# Reshaping a minibinder's sheet against the CB076 protein

The surface that this binder covered on the CB076 protein offered several kinds of chemistry: a strand-and-loop patch rich in basic and polar side chains, a proline-rich stretch leading into a helix, and a tryptophan at the very end of the chain shown. The binder, a 94-residue minibinder, lay against them with its β-sheet. Every structure and binding effect described here was predicted by computer, not measured.

Target sequence: MASKEVTITVRLIRSFEHRNFKPVVYHGVNFDQTVKEFIVFLKQDIPLRISLPPPFRNYKYDKLKIIHQAHKSKTNELVLSLEDDDTLMLKEDHTLKAAGIANETEIAFFCEEDYKNYKANPISSW

Starting binder: ESRLERFARRFFREYARDLRRKGYPARLIDLEEDGDEAYLTVMYEDRSGELDFIDIAFDSRSDSMKLWPDEYSEDAYEIADEAWRVFERVLRRR

Computed backbone of the complex, before any changes:
């Protein structure tokens, strides 16, 4: 039972342009569940977290992508890598395990429309 | 423009001015209104050169403010303290 559970960090992304994000840590995540089931869980849990500012609680997150392997130190300054969508974007009908989730994985939860718009013109704004 | 929105924009104008005088350039990157509440997201440059955020909520029913400072910012206390000073000043002049 415990061997089927992992700890993961979900990076909630409000804005790619402004790099506005907040991490939420989830313990005891059953990685045999599907990505779709996990997304439903996140959409139910995030609005209840009073430690998050209200604009983060009800934002239109709809996609998950692995925030990459640790070897990319330059990406520490990026909200989310714009590469490897085919392999790092989680497919809803896969289990978390099949999607590559393991203990200590960090994944981004974001609005796909925002991601596509940013990817088309990746300018950071200050 | 609602009265709450005008309050929030006046608050930000004075807050940004006071932050800039203390060496913290700041921008309002989002303002949302939901009934009797308004939410501001303020982005600022801390003294180490990092871009940080403070989220601020106003509740017009109780004339109250709540803050979510950037928990990893070394300057978060001063940023939050300034928000309280500005809030009390703007509320008093209302």
């Amino acid at each position: 039972m415990a061997s089927k559970e992992v700890t993961i960090t979900v990076r909630l992304i409000r804005s790619f342009e402004h790099r506005n994000f907040k991490p939420v840590v989830y313990h005891g995540v059953n990685f045999d569940q599907t990505v779709k089931e996990f997304i439903v869980f996140l959409k139910q849990d995030i609005p209840l977290r009073i430690s998050l500012p209200p604009p983060f609680r009800n934002y239109k997150y709809d996609k998950l992508k692995i925030i990459h392997q640790a070897h990319k130190s330059k990406t520490n300054e990026l909200v989310l890598s714009l590469e490897d969508d085919d392999t790092l974007m989680l497919k809803e009908d896969h289990t978390l395990k099949a999607a590559g989730i393991a203990n200590e994985t960090e994944i981004a939860f974001f609005c796909e429309e925002d991601y596509k718009n940013y990817k088309a013109n990746p300018i950071s704004s200050w | 423009e609602s009265r709450l929105e005008r309050f929030a924009r006046r608050f930000f104008r004075e807050y940004a001015r006071d932050l800039r005088r203390k060496g913290y350039p700041a921008r309002l990157i989002d303002l949302e209104e939901d009934g009797d509440e308004a939410y501001l997201t303020v982005m600022y440059e801390d003294r180490s050169g990092e871009l940080d955020f403070i989220d601020i909520a106003f509740d017009s029913r109780s004339d109250s403010m709540k803050l979510w400072p950037d928990e990893y910012s070394e300057d978060a206390y001063e940023i939050a303290d300034e928000a309280w000073r500005v809030f009390e000043r703007v509320l008093r002049r209302r």

At the start, binder residues P25, R27, M43 and L51 gathered around the target's terminal W126. The binder's D30 and E32 formed salt bridges with target R14, its I29 and M43 touched target H18, and its F53 covered target H18, R19 and N20. Binder Y39, D55 and W68 met the target's run of prolines, P53 to P55.

Each mutant was built on the current lead, the best design up to that point, and compared with it. All replacements were in the binder.

## The sheet face and its edges

The first mutant, D30→Q/Y44→F, came out behind the starting design in the prediction. Neutral Q30 only grazed target R14, where aspartate had formed a salt bridge, while position 44 stayed at the fringe of target W126. The lost charge pair was the likelier cause, although the replacements were not tested separately.

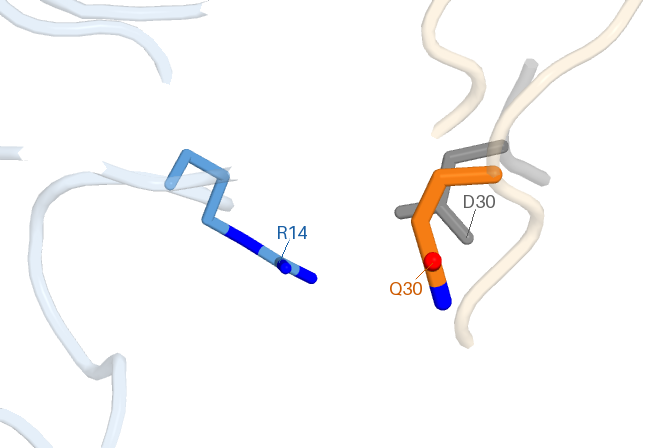
D30→Q beside target R14, with the old side chain in gray, the new one in orange and the target in blue. In every panel, a dashed line is a polar contact in that particular model; the discussion ignores those that don't recur across predictions.

Y39→Q/Y77→R also fell behind in the prediction. The ring of Y39 had rested on target P54 and P55, but glutamine reached only P54, and position 77 had no lasting contact either way. Elsewhere, binder D70 gained a salt bridge with target K22, and binder R27 lost its hydrogen bond to target S125. Aromatic rings stack well on prolines, so losing that fit may have been the cost.

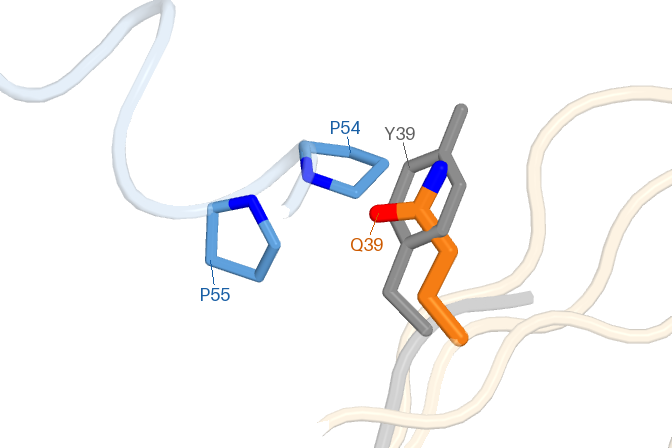
Y39→Q with target P54 and P55.

With A26→Q/L51→P, the prediction was about level, and the current lead was kept. Proline lay against target W126 as leucine had, and position 26 remained peripheral. Binder E45 gained contact with that tryptophan while binder R27 lost its hydrogen bond to the tryptophan's backbone, changes that may have offset each other.

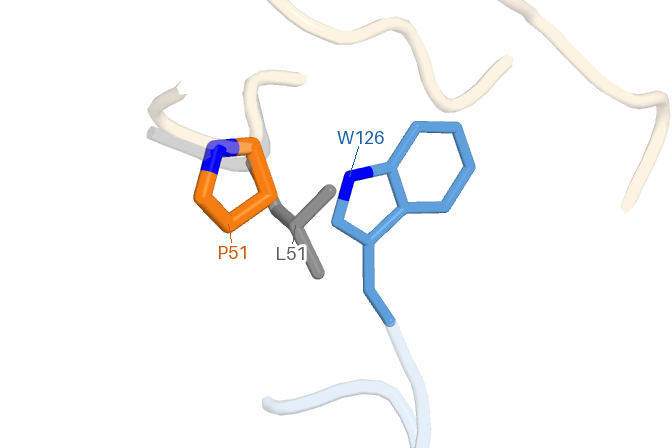
L51→P next to target W126.

The prediction put A26→I/F53→R far behind. This mutant could not be placed reliably on the target, so only the old contacts offered clues. A26 had hardly touched target W126, whereas F53 had spanned target H18, R19 and N20. Trading that ring for a positive charge near a basic patch was plausibly the more damaging step.

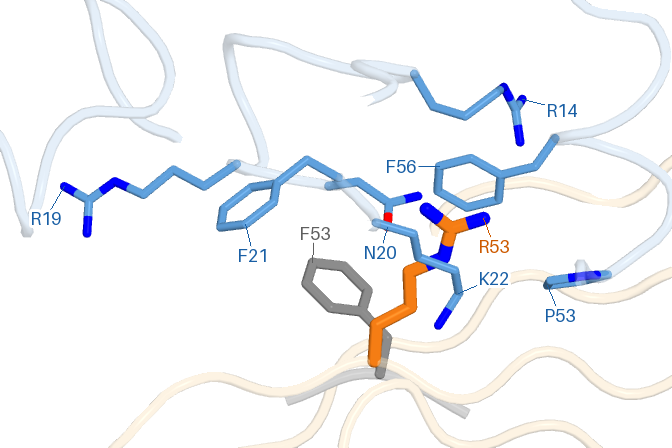
F53→R, laid onto the earlier design's pose, among target residues including R14, R19, N20 and F56.

E32→H/Y44→T likewise came out far behind in the prediction, with no dependable binding arrangement. Histidine is mostly neutral and would be a poor substitute in the salt bridge to target R14. Y44 had only brushed target W126, though replacing it could have affected the binder's own sheet.

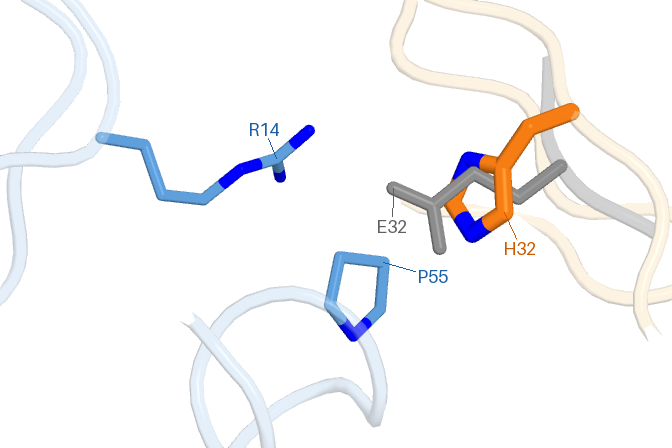
E32→H near target R14 and P55.

The mutant I29→V/D55→Y trailed the current lead in the prediction. V29 still touched target H18. Where aspartate had met only target P53, Y55 also reached target P55 and F56 and hydrogen-bonded to target N20, and binder D70 paired with target K22. Against these gains, binder R27 lost its bond to the target's W126 backbone, binder Y39 left target P55, and binder F53 left target R19. A richer local contact has to be weighed against what shifts elsewhere.

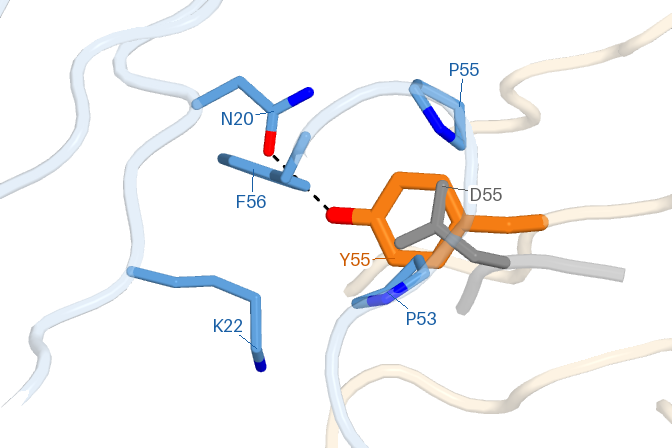
D55→Y with target N20, K22, P53, P55 and F56.

For E32→W/L51→F, the prediction fell far behind, and no trustworthy complex emerged. Tryptophan removed the charge that had paired with target R14, and phenylalanine added bulk where leucine had fitted against target W126. Either could have contributed.

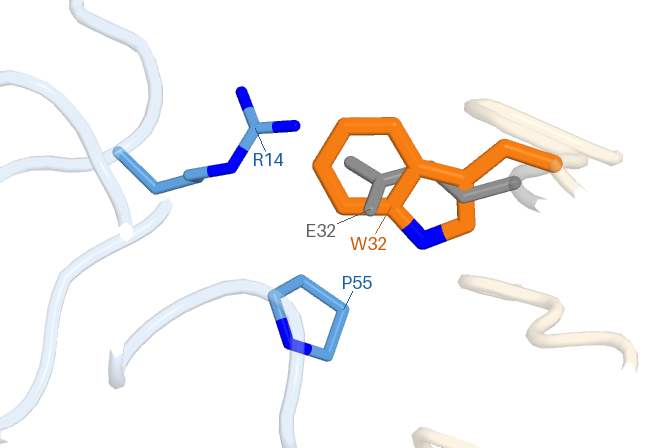
E32→W beside target R14 and P55.

Y44→I/E45→A finished behind in the prediction. Position 44 lost its faint touch on target W126, while A45 settled against that residue more fully than glutamate had. Binder W68 also gained a hydrogen bond to the backbone of target S51. These contacts did not explain the setback.

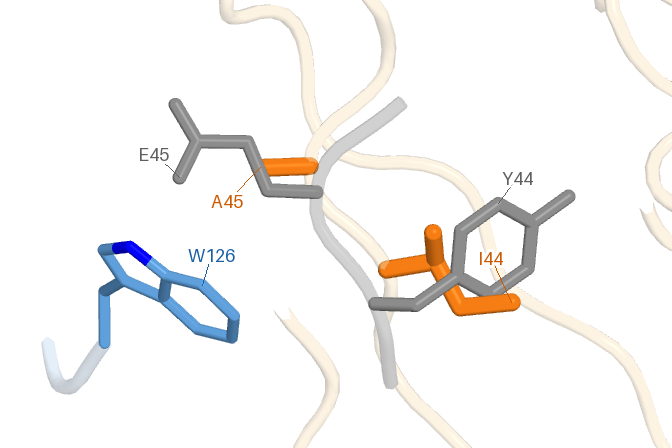
Y44→I and E45→A with target W126.

## Along the proline stretch

E32→R/Y39→N came out behind in the prediction. N39 kept the tyrosine's contacts with target P54 and P55, but R32 found no steady partner. Reversing the charge had removed a salt bridge to target R14, which probably accounted for part of the loss.

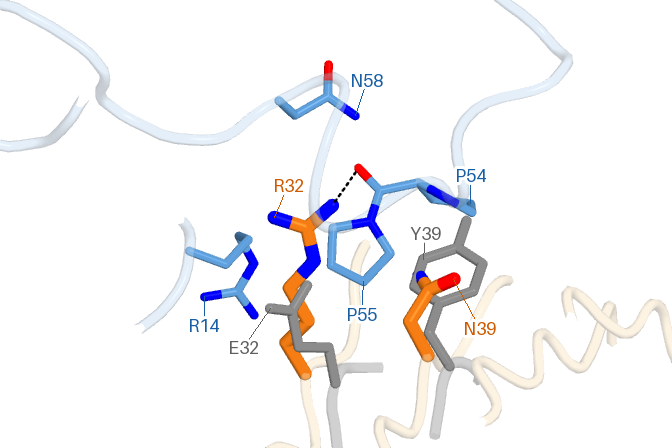
E32→R and Y39→N with target R14, P54, P55 and N58.

The single replacement W68→V landed far behind in the prediction and left the binder's placement uncertain. Tryptophan had covered target L52, P53 and P54 and hydrogen-bonded to the backbone of target I50. Valine is much shorter and has no side-chain donor, so it presumably could do neither job.

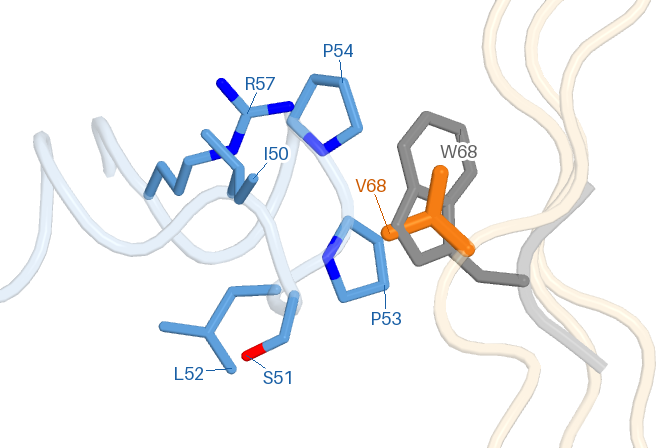
W68→V facing target I50 through P54 and R57.

On its own, Y39→Q came out far behind in the prediction, without a reliable docked structure. This supported the value of a ring against target P54 and P55. The same replacement had cost less when paired with Y77→R, a difference the contacts left unexplained.

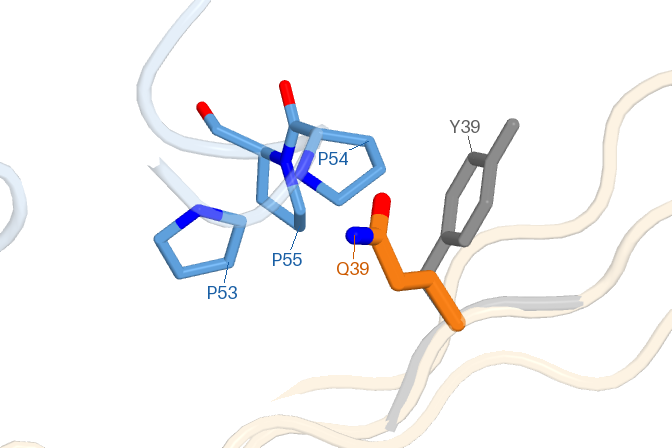
Y39→Q, laid onto the earlier design's pose, with target P53, P54 and P55.

## Around the terminal tryptophan

The prediction placed R27→M/E32→H behind, with the binding geometry unresolved. R27 had lain against target W126 and hydrogen-bonded to its backbone and to target S125. Methionine's side chain cannot donate such bonds, and histidine again removed an acid facing target R14, so both sites may have suffered.

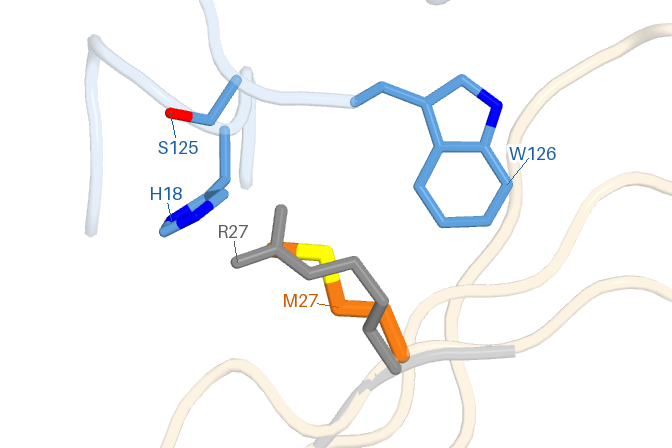
R27→M with target H18, S125 and W126.

I29→T/E45→Y dropped far behind in the prediction and gave no credible complex. Threonine put a smaller, more polar group where isoleucine had met target H18, and tyrosine put a large ring where glutamate had skimmed target W126. Their effects could not be separated.

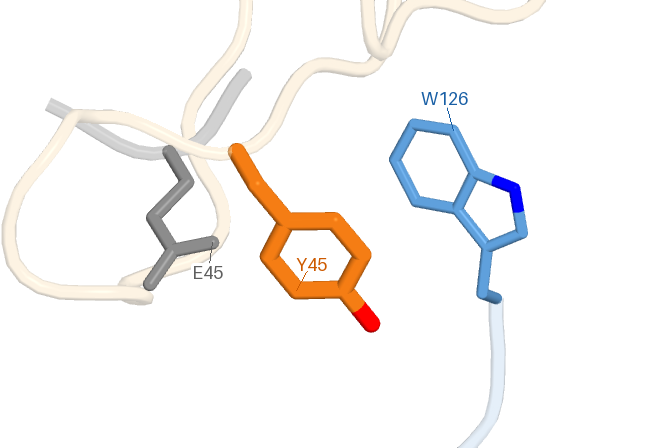
E45→Y beside target W126.

R27→K/E45→K came out ahead in the prediction and replaced the starting design as the current lead. K27 kept the contact with target W126 and the hydrogen bond to its backbone, though not the bond to target S125. K45 now rested against the tryptophan that glutamate had only skimmed. Lysine's long hydrocarbon stem and positive tip both suit an electron-rich indole ring, which may explain the gain, but the credit belonged to the pair.

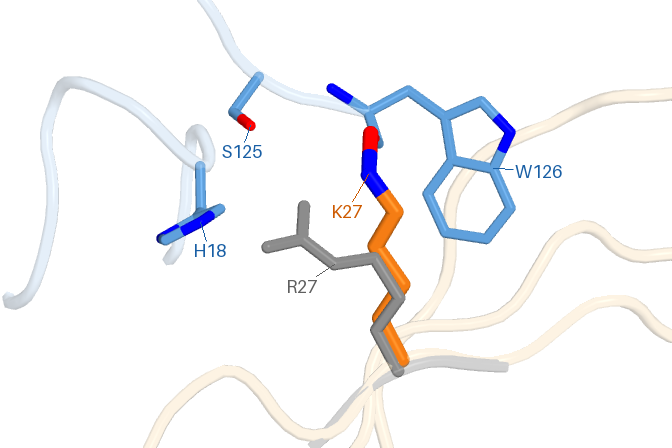
R27→K with target H18, S125 and W126.

## Between the prolines and the chain end

Added to this lead, D55→Y moved ahead in the prediction and was carried forward. Aspartate had touched only target P53. Tyrosine kept that contact, extended to target K22 and F56, and hydrogen-bonded to target N20, while binder D70 gained a salt bridge with target K22. A ring with a polar tip seemed to suit this partly hydrophobic, partly polar surface. The earlier setback with Y55 may therefore have reflected its companion, I29→V, or the different residues then at positions 27 and 45.

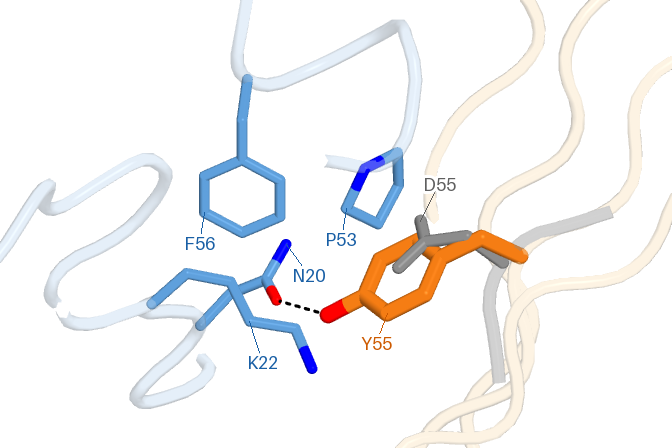
D55→Y among target N20, K22, P53 and F56.

Next, M43→L/W68→Y came out ahead in the prediction and became the current lead. L43 stayed on target W126 but gave up target H18, and binder F53 picked up target R19 again. Y68 preserved the tryptophan's contacts with target L52, P53 and P54 and added a hydrogen bond to target R57. Unlike valine, tyrosine still offered the prolines a flat ring, although its share of the gain was not isolated.

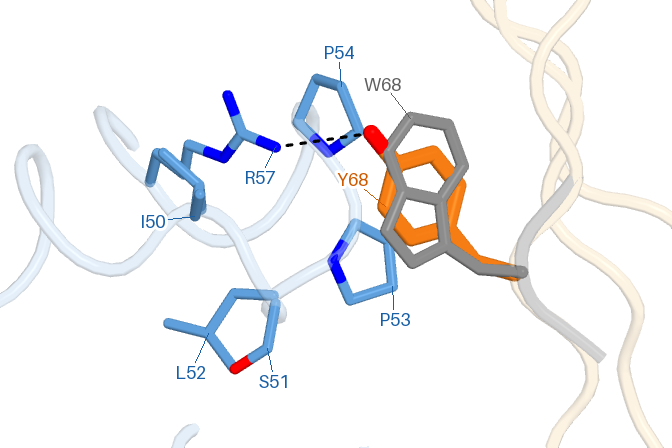
W68→Y facing target I50 through P54 and R57.

L43→R/Y68→W slipped behind in the prediction. R43 still touched target W126 but brought its positive charge close to target R19, which binder F53 no longer contacted. W68 lacked the tyrosine's contact with target L52 and its bond to target R57. Charge repulsion and a less complete fit could both have mattered.

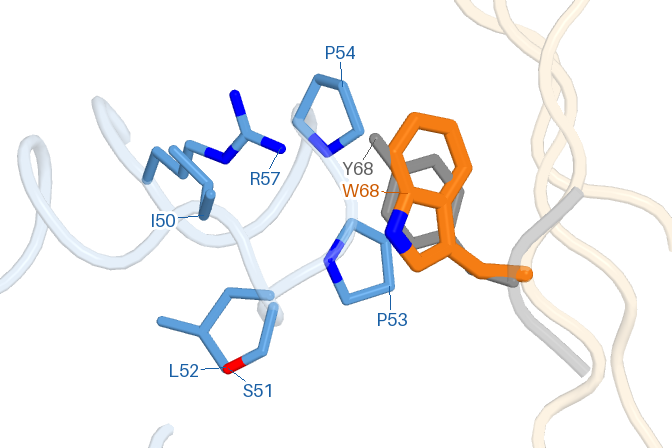
Y68→W with target I50 through P54 and R57.

The prediction left L43→Y/K45→I far behind. Both new side chains still met target W126, and Y43 added contact with target H18 and hydrogen bonds to the backbone at target H18 and S125. However, binder K27 lost its bond to the target's W126 backbone, and binder F53 lost target H18. The larger ring may have made its contacts at its neighbours' expense, and removing the charge at position 45 may also have hurt.

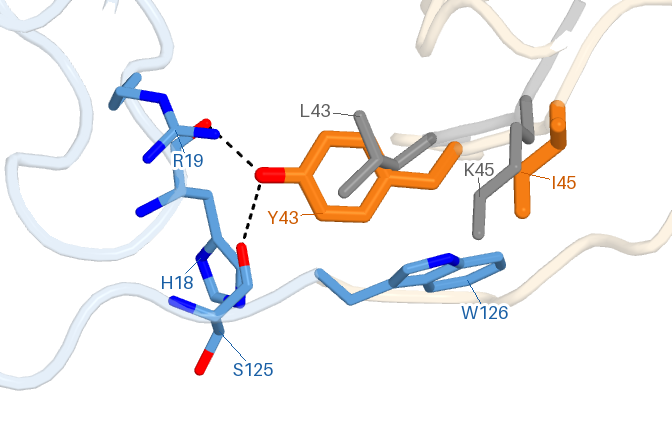
L43→Y and K45→I with target H18, R19, S125 and W126.

K27→E/Y68→W came out far behind in the prediction. E27 remained against target W126 without the backbone hydrogen bond, and W68 again missed target L52 and R57. Binder P25 also lost target W126, and the salt bridge from binder D70 to target K22 disappeared. Since Y68→W had cost less alongside L43→R, the charge reversal at position 27 probably contributed substantially.

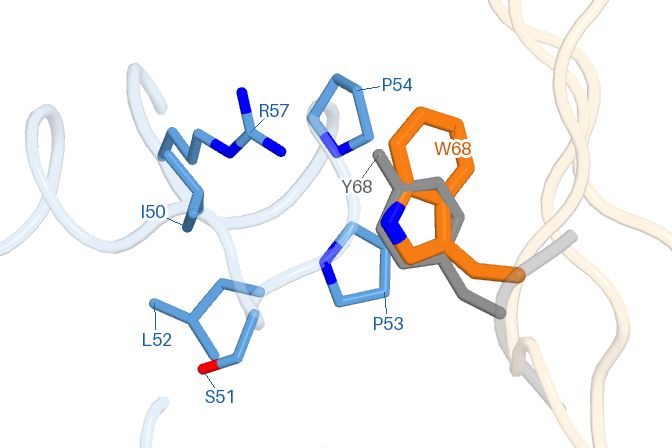
Y68→W beside target I50 through P54 and R57.

## The interface as a whole

The best design carried R27→K/M43→L/E45→K/D55→Y/W68→Y. It came out far ahead of the starting design in the prediction, with a confidently modelled interface.

Final binder: ESRLERFARRFFREYARDLRRKGYPAKLIDLEEDGDEAYLTVLYKDRSGELDFIYIAFDSRSDSMKLYPDEYSEDAYEIADEAWRVFERVLRRR

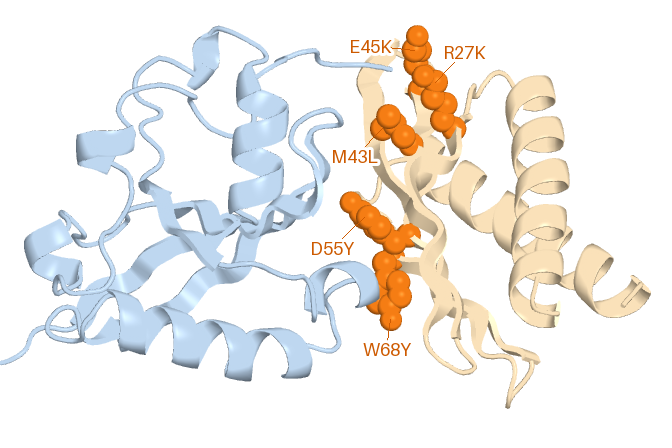
The final complex, with the target in pale blue, the binder in pale orange and the side chains that differ from the start as orange spheres.

Against this target, the predictions favored aromatic rings along the prolines: binder Y39 on target P54 and P55, binder Y55 on target P53 and F56, and binder Y68 on target L52 through P54. The latter two also supplied hydrogen bonds, to target N20 and R57 respectively. At the basic patch, the favored design kept binder F53 across target H18 to N20 and binder I29 on target H18. Acids met the nearby charges, with binder D30 and E32 facing target R14 and binder D70 facing target K22.

Around target W126, the predictions favored a nonpolar cradle of binder P25, L43 and L51, joined by lysines at 27 and 45, with K27 bonding to the target backbone. They disfavored mutants that removed the rings at binder positions 39, 53 or 68, gave up the acids at 30 or 32, placed an acid at 27, or put arginine or tyrosine at 43. Of these cautions, only those for 39 and 68 rested on single replacements, and the others were inferred from pairs.